The nanobody covered a surface of archaeal translation initiation factor 1A where hydrophobic side chains from strands and an adjoining helix lay among loops rich in charged residues. All structures and effects on binding described here were computed, not measured.

Target sequence: MPKKKYKSHEVIEIKDVRVPIEGEVLGVVERMVGNDKLVVNCTDGKTRLARIRGKFKKKVWIRNGDIVLVAPWDFQDDRADIVWRYNEGEVKWLKSRGYLSGLNV

Starting nanobody (VHH): EVQLVESGGGLVQPGGSLRLSCVGSGRLTEDYINGWYRQAPGQEPEFLARILSSENIYYADSVKGRFTISRDLAKSTVYLQMDYLKPEDTAVYYCNARRYFSPDEAWGQGTQVTVSS

In silico complex, binder last:
């Protein structure tokens, strides 16, 4: 019997939601500042200038308010690479698990 | 999908050096983010170092100046040079790989490093 628990928005898809490992941080895109640069407010309280690597600019569309995973260039640096963009279902999952508690989203 | 195998661990005296290797079964391309982590018994995993595909290298404060991460993409190998080893560096060391905009993640099985007289 197929149940929604086997869909991407349910328990069986939990292992598919990429979560931060140490050295990575979640954030919300505040605004775009160019083709490949974004101001991201992160769960650790820092605001970072993050980039989308050039080869991915045409493959991944990111807009204000999106939740992203970033990898900082330096632990104390306010610059980072964007490594993942979450869809709506994944954001709901992250919220339900408390991953976004440091953000006003 | 890549599989990772660590090697180079062992017993070393305080102040000594070891070089860990992490070989990927598939080709590690510029799309991978490679890192090293360690875990001592009863402790949470600790991040040590990361190479971004842009060649930005990031070290945890606990190992900065003593450890050096590098990689050779042609050999699908990631390295961790560990110098001035201390007893508190005793742990199982793991390498990993994540990819930009992919859910894929690989972890090696770990290699034991023991720093003891």
């Amino acid at each position: 019997m197929p149940k929604k628990k086997y869909k991407s928005h349910e328990v069986i898809e939990i292992k598919d939601v990429r979560v931060p490992i140490e050295g990575e941080v979640l954030g919300v895109v505040e605004r775009m500042v160019g083709n490949d640069k974004l101001v991201v407010n992160c769960t650790d309280g820092k605001t970072r200038l993050a980039r989308i690597r050039g080869k991915f600019k045409k493959k991944v569309w990111i807009r204000n308010g999106d939740i992203v995973l970033v990898a900082p260039w330096d632990f104390q640096d306010d610059r980072a690479d964007i490594v993942w963009r979450y869809n709506e279902g994944e954001v709901k999952w992250l919220k339900s698990r408390g991953y976004l508690s440091g953000l006003n989203v | 999908e890549v599989q990772l195998v660590e090697s180079g661990g062992g017993l070393v005296q305080p102040g000594g050096s070891l070089r860990l290797s992490c070989v990927g079964s598939g080709r590690l391309t510029e799309d991978y983010i490679n890192g090293w982590y360690r875990q001592a018994p009863g402790q949470e995993p600790e991040f040590l170092a990361r190479i971004l595909s842009s060649e930005n290298i990031y070290y945890a404060d606990s190992v900065k100046g003593r450890f050096t991460i590098s990689r050779d993409l042609a050999k699908s190998t990631v390295y961790l040079q560990m110098d001035y080893l201390k007893p508190e560096d005793t742990a199982v060391y793991y390498c990993n790989a994540r990819r930009y905009f992919s859910p894929d993640e690989a972890w090696g099985q770990g290699t034991q490093v023991t720093v003891s007289s």

Residues were numbered sequentially along each chain, not by an antibody scheme. In the starting model, the binder's third complementarity-determining region (CDR3) lay across target F56, V83 and W84. CDR1 faced target R53 and K55, CDR2 followed the target stretch from A71 to F75, and framework residues met target I21 and E22. Each mutant was made from the running best, initially this design, and compared with it.

## Mutant 1: S53W+Y100K

S53W+Y100K ranked far lower than the starting design. In CDR2, S53 had hydrogen-bonded to target R53, while Y100 in CDR3 had rested against target R53, F56, D81 and V83 and hydrogen-bonded to D81. The mutant could not be placed reliably. Added bulk at binder position 53 or the exchange of a ring for a positive charge at 100 could have been responsible.

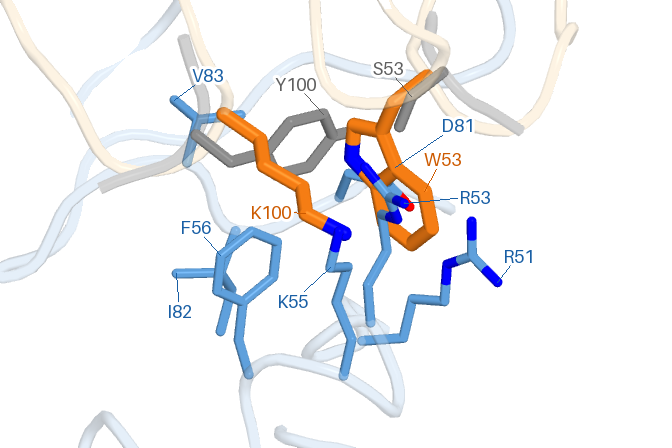
S53W+Y100K laid onto the earlier pose, with old side chains gray, new ones orange, and target residues including R53, F56 and D81 blue. Each close-up shows one of several predicted models, with close polar atoms joined by dashes; some don't hold up in repeat predictions, and the text doesn't count them.

## Mutant 2: E30Q+F101W

E30Q+F101W gave a large predicted loss. The backbone of E30 in CDR1 had hydrogen-bonded to target R53. F101 in CDR3 had nestled among target F56, V60, I82, V83 and W84, pairing its backbone with that of V83. No dependable binding mode emerged. Tryptophan may have been too large for this hydrophobic site, although its effect was not separated from that of E30Q.

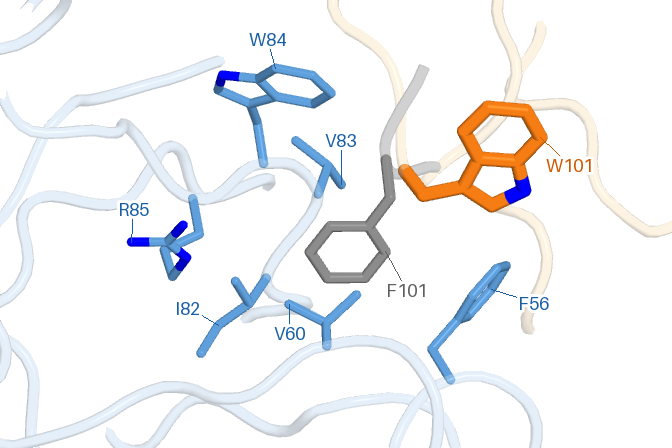
F101W superimposed on the earlier pose among target F56, V60, I82, V83 and W84.

## Mutant 3: R50N+R99E

With R50N+R99E, the modelled interaction got much weaker. R50 in CDR2 had hydrogen-bonded to the backbone of target G23 and P72, whereas the shorter asparagine only grazed target I21 and E22. In CDR3, position 99 exchanged a backbone hydrogen bond to target R18 for a salt bridge with target K55 and contact with F56. The binder shifted and lost further bonds to target R18 and V19, so the new charge pair apparently did not repay the disruption.

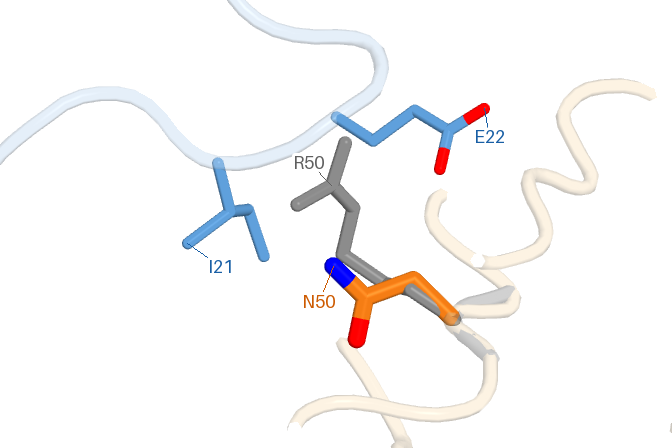
R50N beside target I21 and E22, with the old binder laid onto the new pose.

## Mutant 4: Y100R

Y100R was much less likely to bind, by the model. It removed the CDR3 ring that had lain against target F56 and V83, along with the hydrogen bond to target D81, and left the binder's placement uncertain. Arginine could in principle pair with that aspartate, but a flexible cation probably suited this partly hydrophobic site, next to target R53, poorly. The same reasoning fitted Y100K.

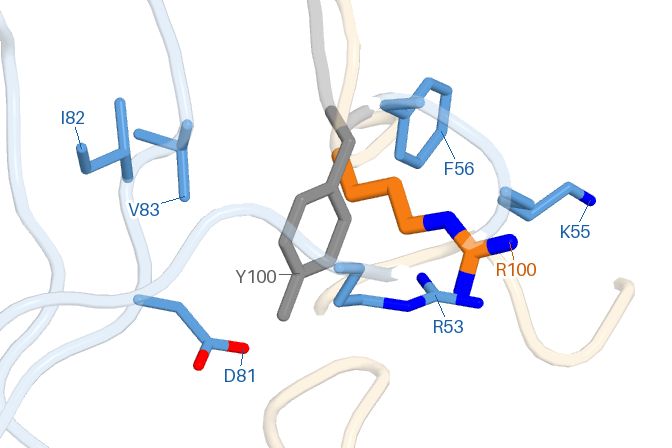
Y100R overlaid on the earlier pose near target R53, F56, D81 and V83.

## Mutant 5: Y58L

Y58L ranked higher and became the running best. The CDR2 tyrosine had leaned on target D74 and F75, and leucine kept only the D74 contact. The binder shifted: its E30 traded a backbone hydrogen bond for a salt bridge with target R53, its D31 reached target F56, and its L52 met target D81, while its R98 lost packing against target R18 and a bond to V19. The smaller side chain may have allowed a better overall seating.

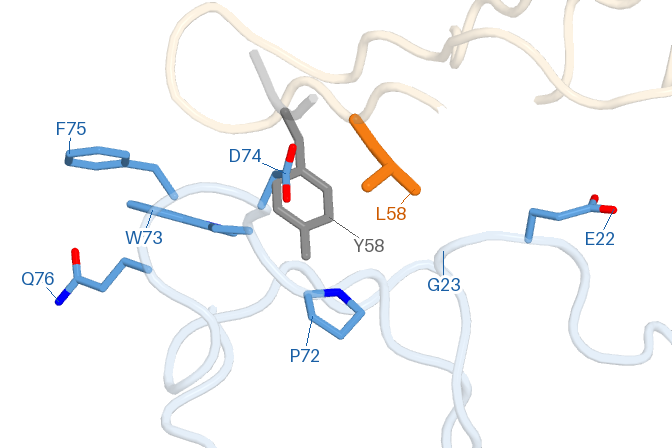
Y58L with target W73, D74 and F75.

## Mutant 6: R50G+N56K

R50G+N56K was expected to reduce affinity sharply. Both CDR2 residues had hydrogen-bonded to the target backbone, R50 at G23 and P72, and N56 at A71; the asparagine had also touched target W73. The mutant had no trustworthy pose. Glycine removed the arginine's reach and lysine added length and charge, but their contributions could not be told apart.

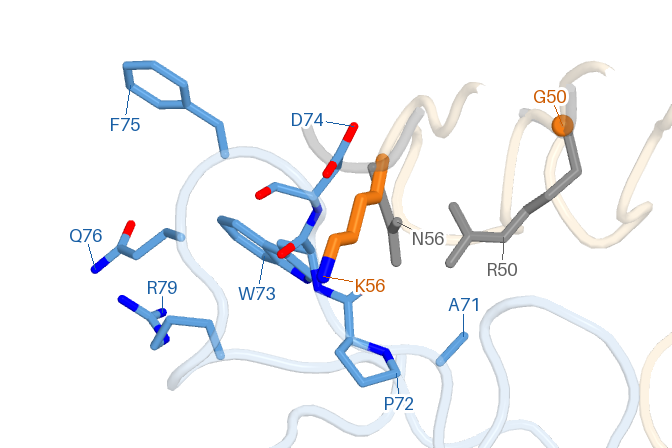
R50G+N56K placed on the earlier pose beside target A71, P72 and W73.

## Mutant 7: Y100H+P103N

A predicted loss followed Y100H+P103N. In CDR3, histidine stayed against target F56 but gave up the tyrosine's contacts with target R53, V83 and D81. Binder P103 had rested on target W84, which asparagine merely brushed. Keeping an aromatic ring might explain why the loss was milder than with Y100R, though both replacements thinned the packing.

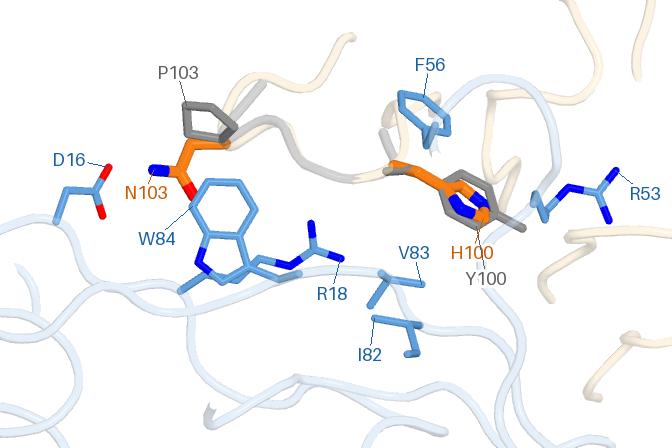
Y100H+P103N with target R53, F56, V83 and W84.

## Mutant 8: S53R+S102L+P103S

S53R+S102L+P103S ranked far below the running best. There, binder S53 had hydrogen-bonded to target R51, the backbone of binder S102 had bonded to target R18, and binder P103 had lain on target W84. No reliable complex was predicted. An arginine facing basic target residues, or a CDR3 loosened by losing proline, offered plausible but untested explanations.

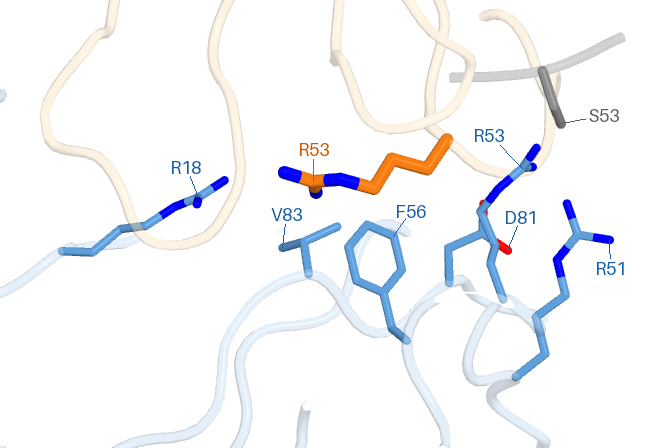
Binder S53R laid onto the earlier pose near target R51, R53 and D81.

## Mutant 9: D31G+F101I

The modelled interaction became far weaker with D31G+F101I. D31 in CDR1 had formed a salt bridge with target K55 and touched F56, while binder F101 had occupied the hydrophobic site around target V60 and W84. The mutant's position was unresolved. Glycine could not supply the charge, and branched isoleucine probably could not fill the space of a flat ring; either might have sufficed.

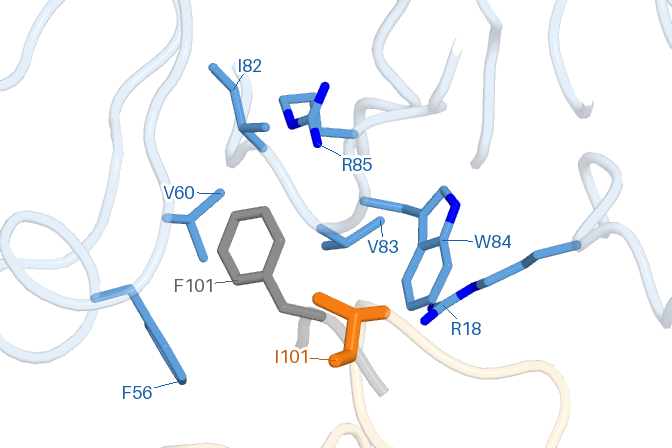
F101I superimposed on the earlier pose with target F56, V60, I82 and W84.

## Mutant 10: I33K+L58Q+R98Y

I33K+L58Q+R98Y brought a large predicted loss. Binder I33 had contacted target V83, binder L58 had met target D74, and binder R98 had lain along target I21 and paired with E24, despite the nearby positive charge of target R18. The model found no convincing arrangement. Any relief of that repulsion was presumably outweighed by losing the salt bridge or making the aliphatic positions polar.

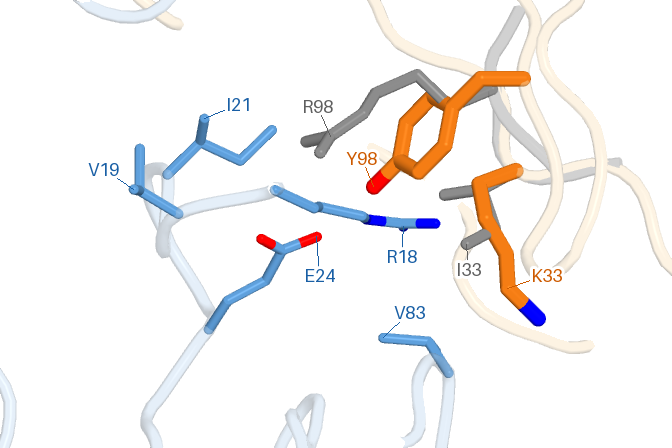
I33K and R98Y overlaid on the earlier pose with target R18, I21, E24 and V83.

## Mutant 11: I33V

I33V ranked far lower. Shorter by one carbon, valine in CDR1 no longer reached target V83 or made any lasting contact, and binder S53 lost its hydrogen bond to target R51. These modest changes did not fully explain so large an effect; the isoleucine may also have supported the neighbouring binder loops.

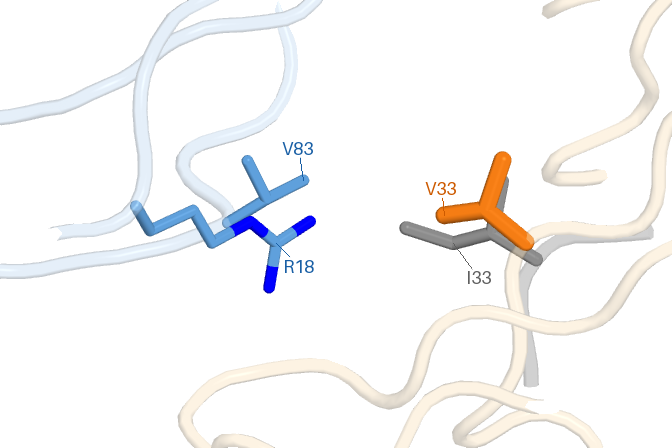
I33V with target R18 and V83.

## Mutant 12: E30D+P103Q

E30D+P103Q was expected to enhance affinity, and both replacements were carried forward. In CDR1, aspartate kept the salt bridge with target R53, added a backbone hydrogen bond to it, and also paired with target K55. In CDR3, glutamine preserved the packing against target W84 and hydrogen-bonded to the backbone of target D16. Binder F101 gained contact with target I52, while binder S53 released target R51. Each replacement added polar bonding without giving up its old partner, so either could have contributed.

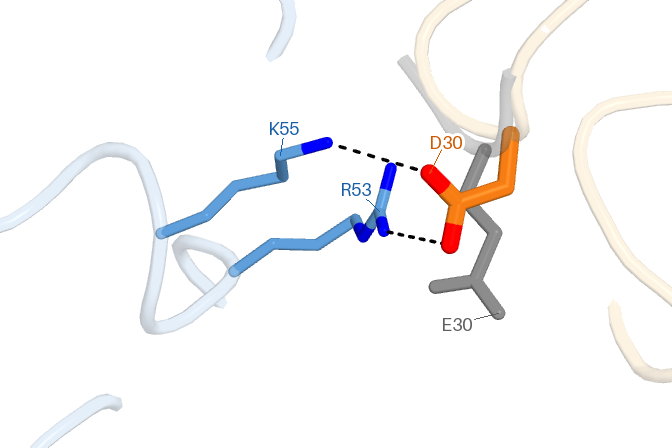
E30D with target R53 and K55.

## Mutant 13: E55I+N56A+I57H

E55I+N56A+I57H strengthened the modelled interaction and became the running best. Binder position 55 lost its salt bridge with target R51 but stayed on target W73 and paired backbones with D74. Binder A56 gave up the asparagine's bonds to target A71 and D81. Binder H57 pressed against target D74, which isoleucine had scarcely reached, and hydrogen-bonded to it through backbone and side chain.

Elsewhere, binder R50 moved from target G23 and P72 to I21 and E22, binder Y37 gained a hydrogen bond to target E22, and binder I33 left target V83. The gain seemed to reflect a rearranged CDR2 and could not be assigned to one replacement.

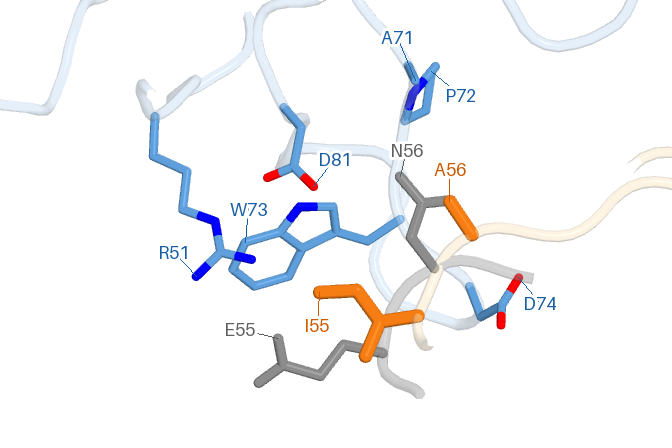
E55I and N56A with target R51, A71, W73, D74 and D81.

## Mutant 14: D30E+L52G+L58F

By the model, D30E+L52G+L58F was far less likely to bind. Binder position 30 lost its salt bridges with target R53 and K55, although neighbouring D31 took them over. In CDR2, glycine abandoned the leucine's contacts with target G23 and A71, and position 58 moved from target E22 to D74. Binder Y37 and R50 also lost interactions with target E22, suggesting that a looser hold on this glutamate contributed.

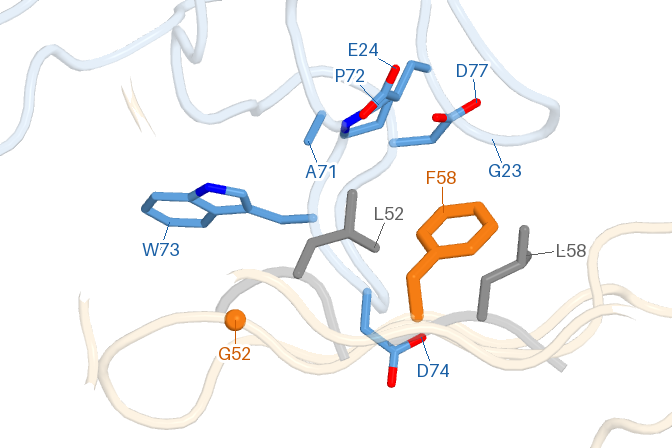
L52G and L58F with target G23, A71, W73 and D74.

## Mutant 15: I55D+Q103R

I55D+Q103R ranked lower than the running best. The CDR2 aspartate lost the isoleucine's contacts with target W73 and D74, perhaps repelled by the latter. Binder R103 kept the glutamine's contacts with target D16 and W84 and added a salt bridge with target E90. The pose shifted, however, and binder Y37 lost its bond to target E22.

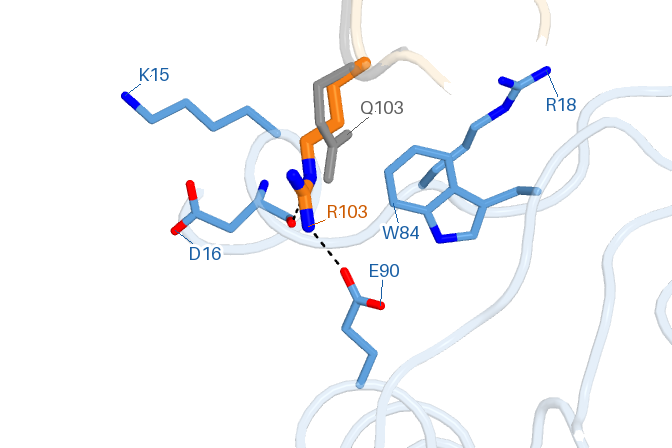
Q103R with target D16, W84 and E90.

## Mutant 16: I55D+Q103P

For I55D+Q103P, the predicted loss was large. Binder D55 again found no stable partner, and the restored CDR3 proline touched target W84 without bonding to target D16. This mutant differed from the preceding one only at position 103, so arginine was preferred to proline in this background, plausibly because it could reach polar partners.

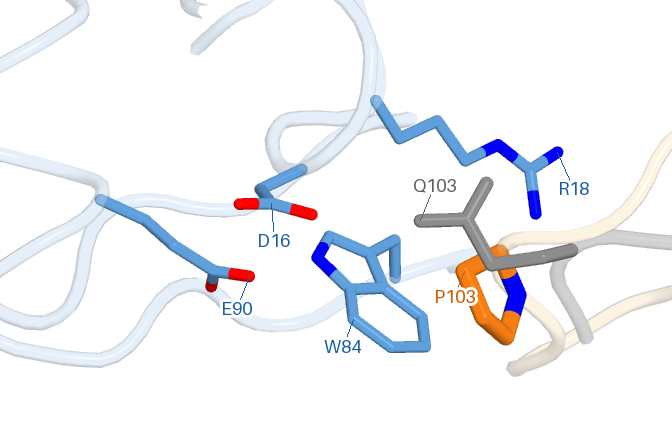
Q103P with target D16, R18 and W84.

## Mutant 17: R50A

R50A was expected to reduce affinity greatly. The CDR2 arginine had lain against target I21 and held target E22 by a salt bridge and a hydrogen bond to its backbone. Alanine only skimmed I21, and binder Y37, L52 and R98 also lost contacts with the same target loop. This single replacement suggested that the long basic side chain anchored the region, consistent with the mutants containing R50N and R50G.

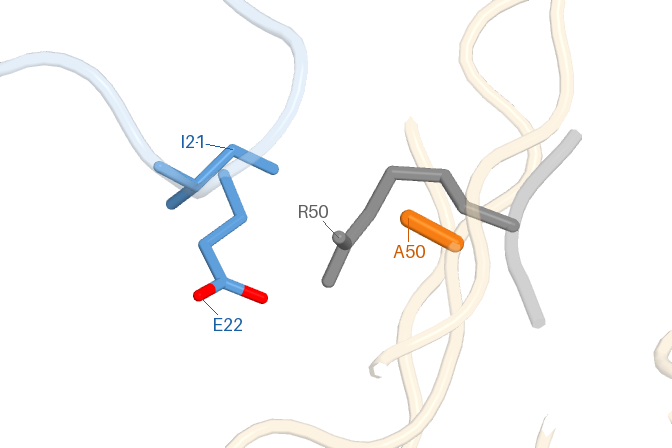
R50A with target I21 and E22.

## Mutant 18: R99Y

R99Y made the modelled interaction much weaker. R99 in CDR3 had bonded to target R18 through its backbone, which tyrosine could in principle also do, yet the mutant could not be positioned with confidence. The contacts did not explain this result.

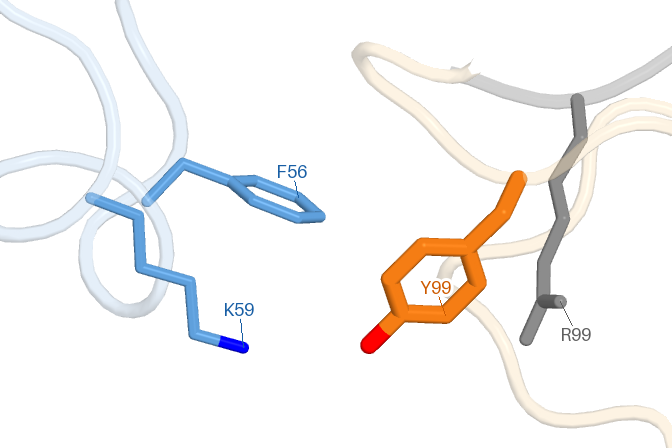
R99Y with target F56 and K59.

## The overall best design

Mutant 13 remained the best, carrying E30D+E55I+N56A+I57H+Y58L+P103Q. It ranked far higher than the starting design, and its interface was predicted with confidence.

Final sequence: EVQLVESGGGLVQPGGSLRLSCVGSGRLTDDYINGWYRQAPGQEPEFLARILSSIAHLYADSVKGRFTISRDLAKSTVYLQMDYLKPEDTAVYYCNARRYFSQDEAWGQGTQVTVSS

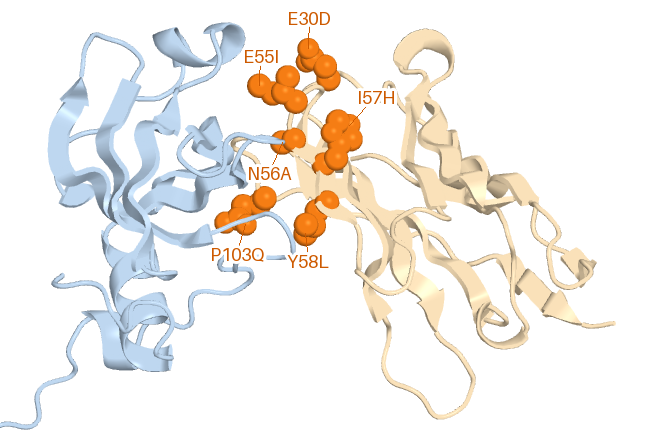
The final complex, with the target pale blue, the binder pale orange and side chains differing from the start as orange spheres.

The predictions favored an aromatic centre in CDR3, with Y100 and F101 against the hydrophobic patch around target F56, V83 and W84. They also favored a long basic side chain at binder position 50 for the target loop bearing I21 and E22, supported by framework Y37 and F47 and by binder R98 at target E24. Leucine was preferred to tyrosine at binder position 58. On evidence from combined replacements only, the rim was well served by a short acid at binder 30 facing target R53 and K55, isoleucine and histidine at binder 55 and 57 along target W73 and D74, and a long polar side chain at binder 103 spanning target D16 and W84.

The predictions argued against a positive charge at binder position 100, truncation of binder R50, tyrosine at 99 and, in the background tested, valine at 33. Less directly, they disfavored replacing binder F101 or placing aspartate at 55. A new salt bridge was not enough for a predicted gain when the surrounding packing and backbone hydrogen bonds gave way.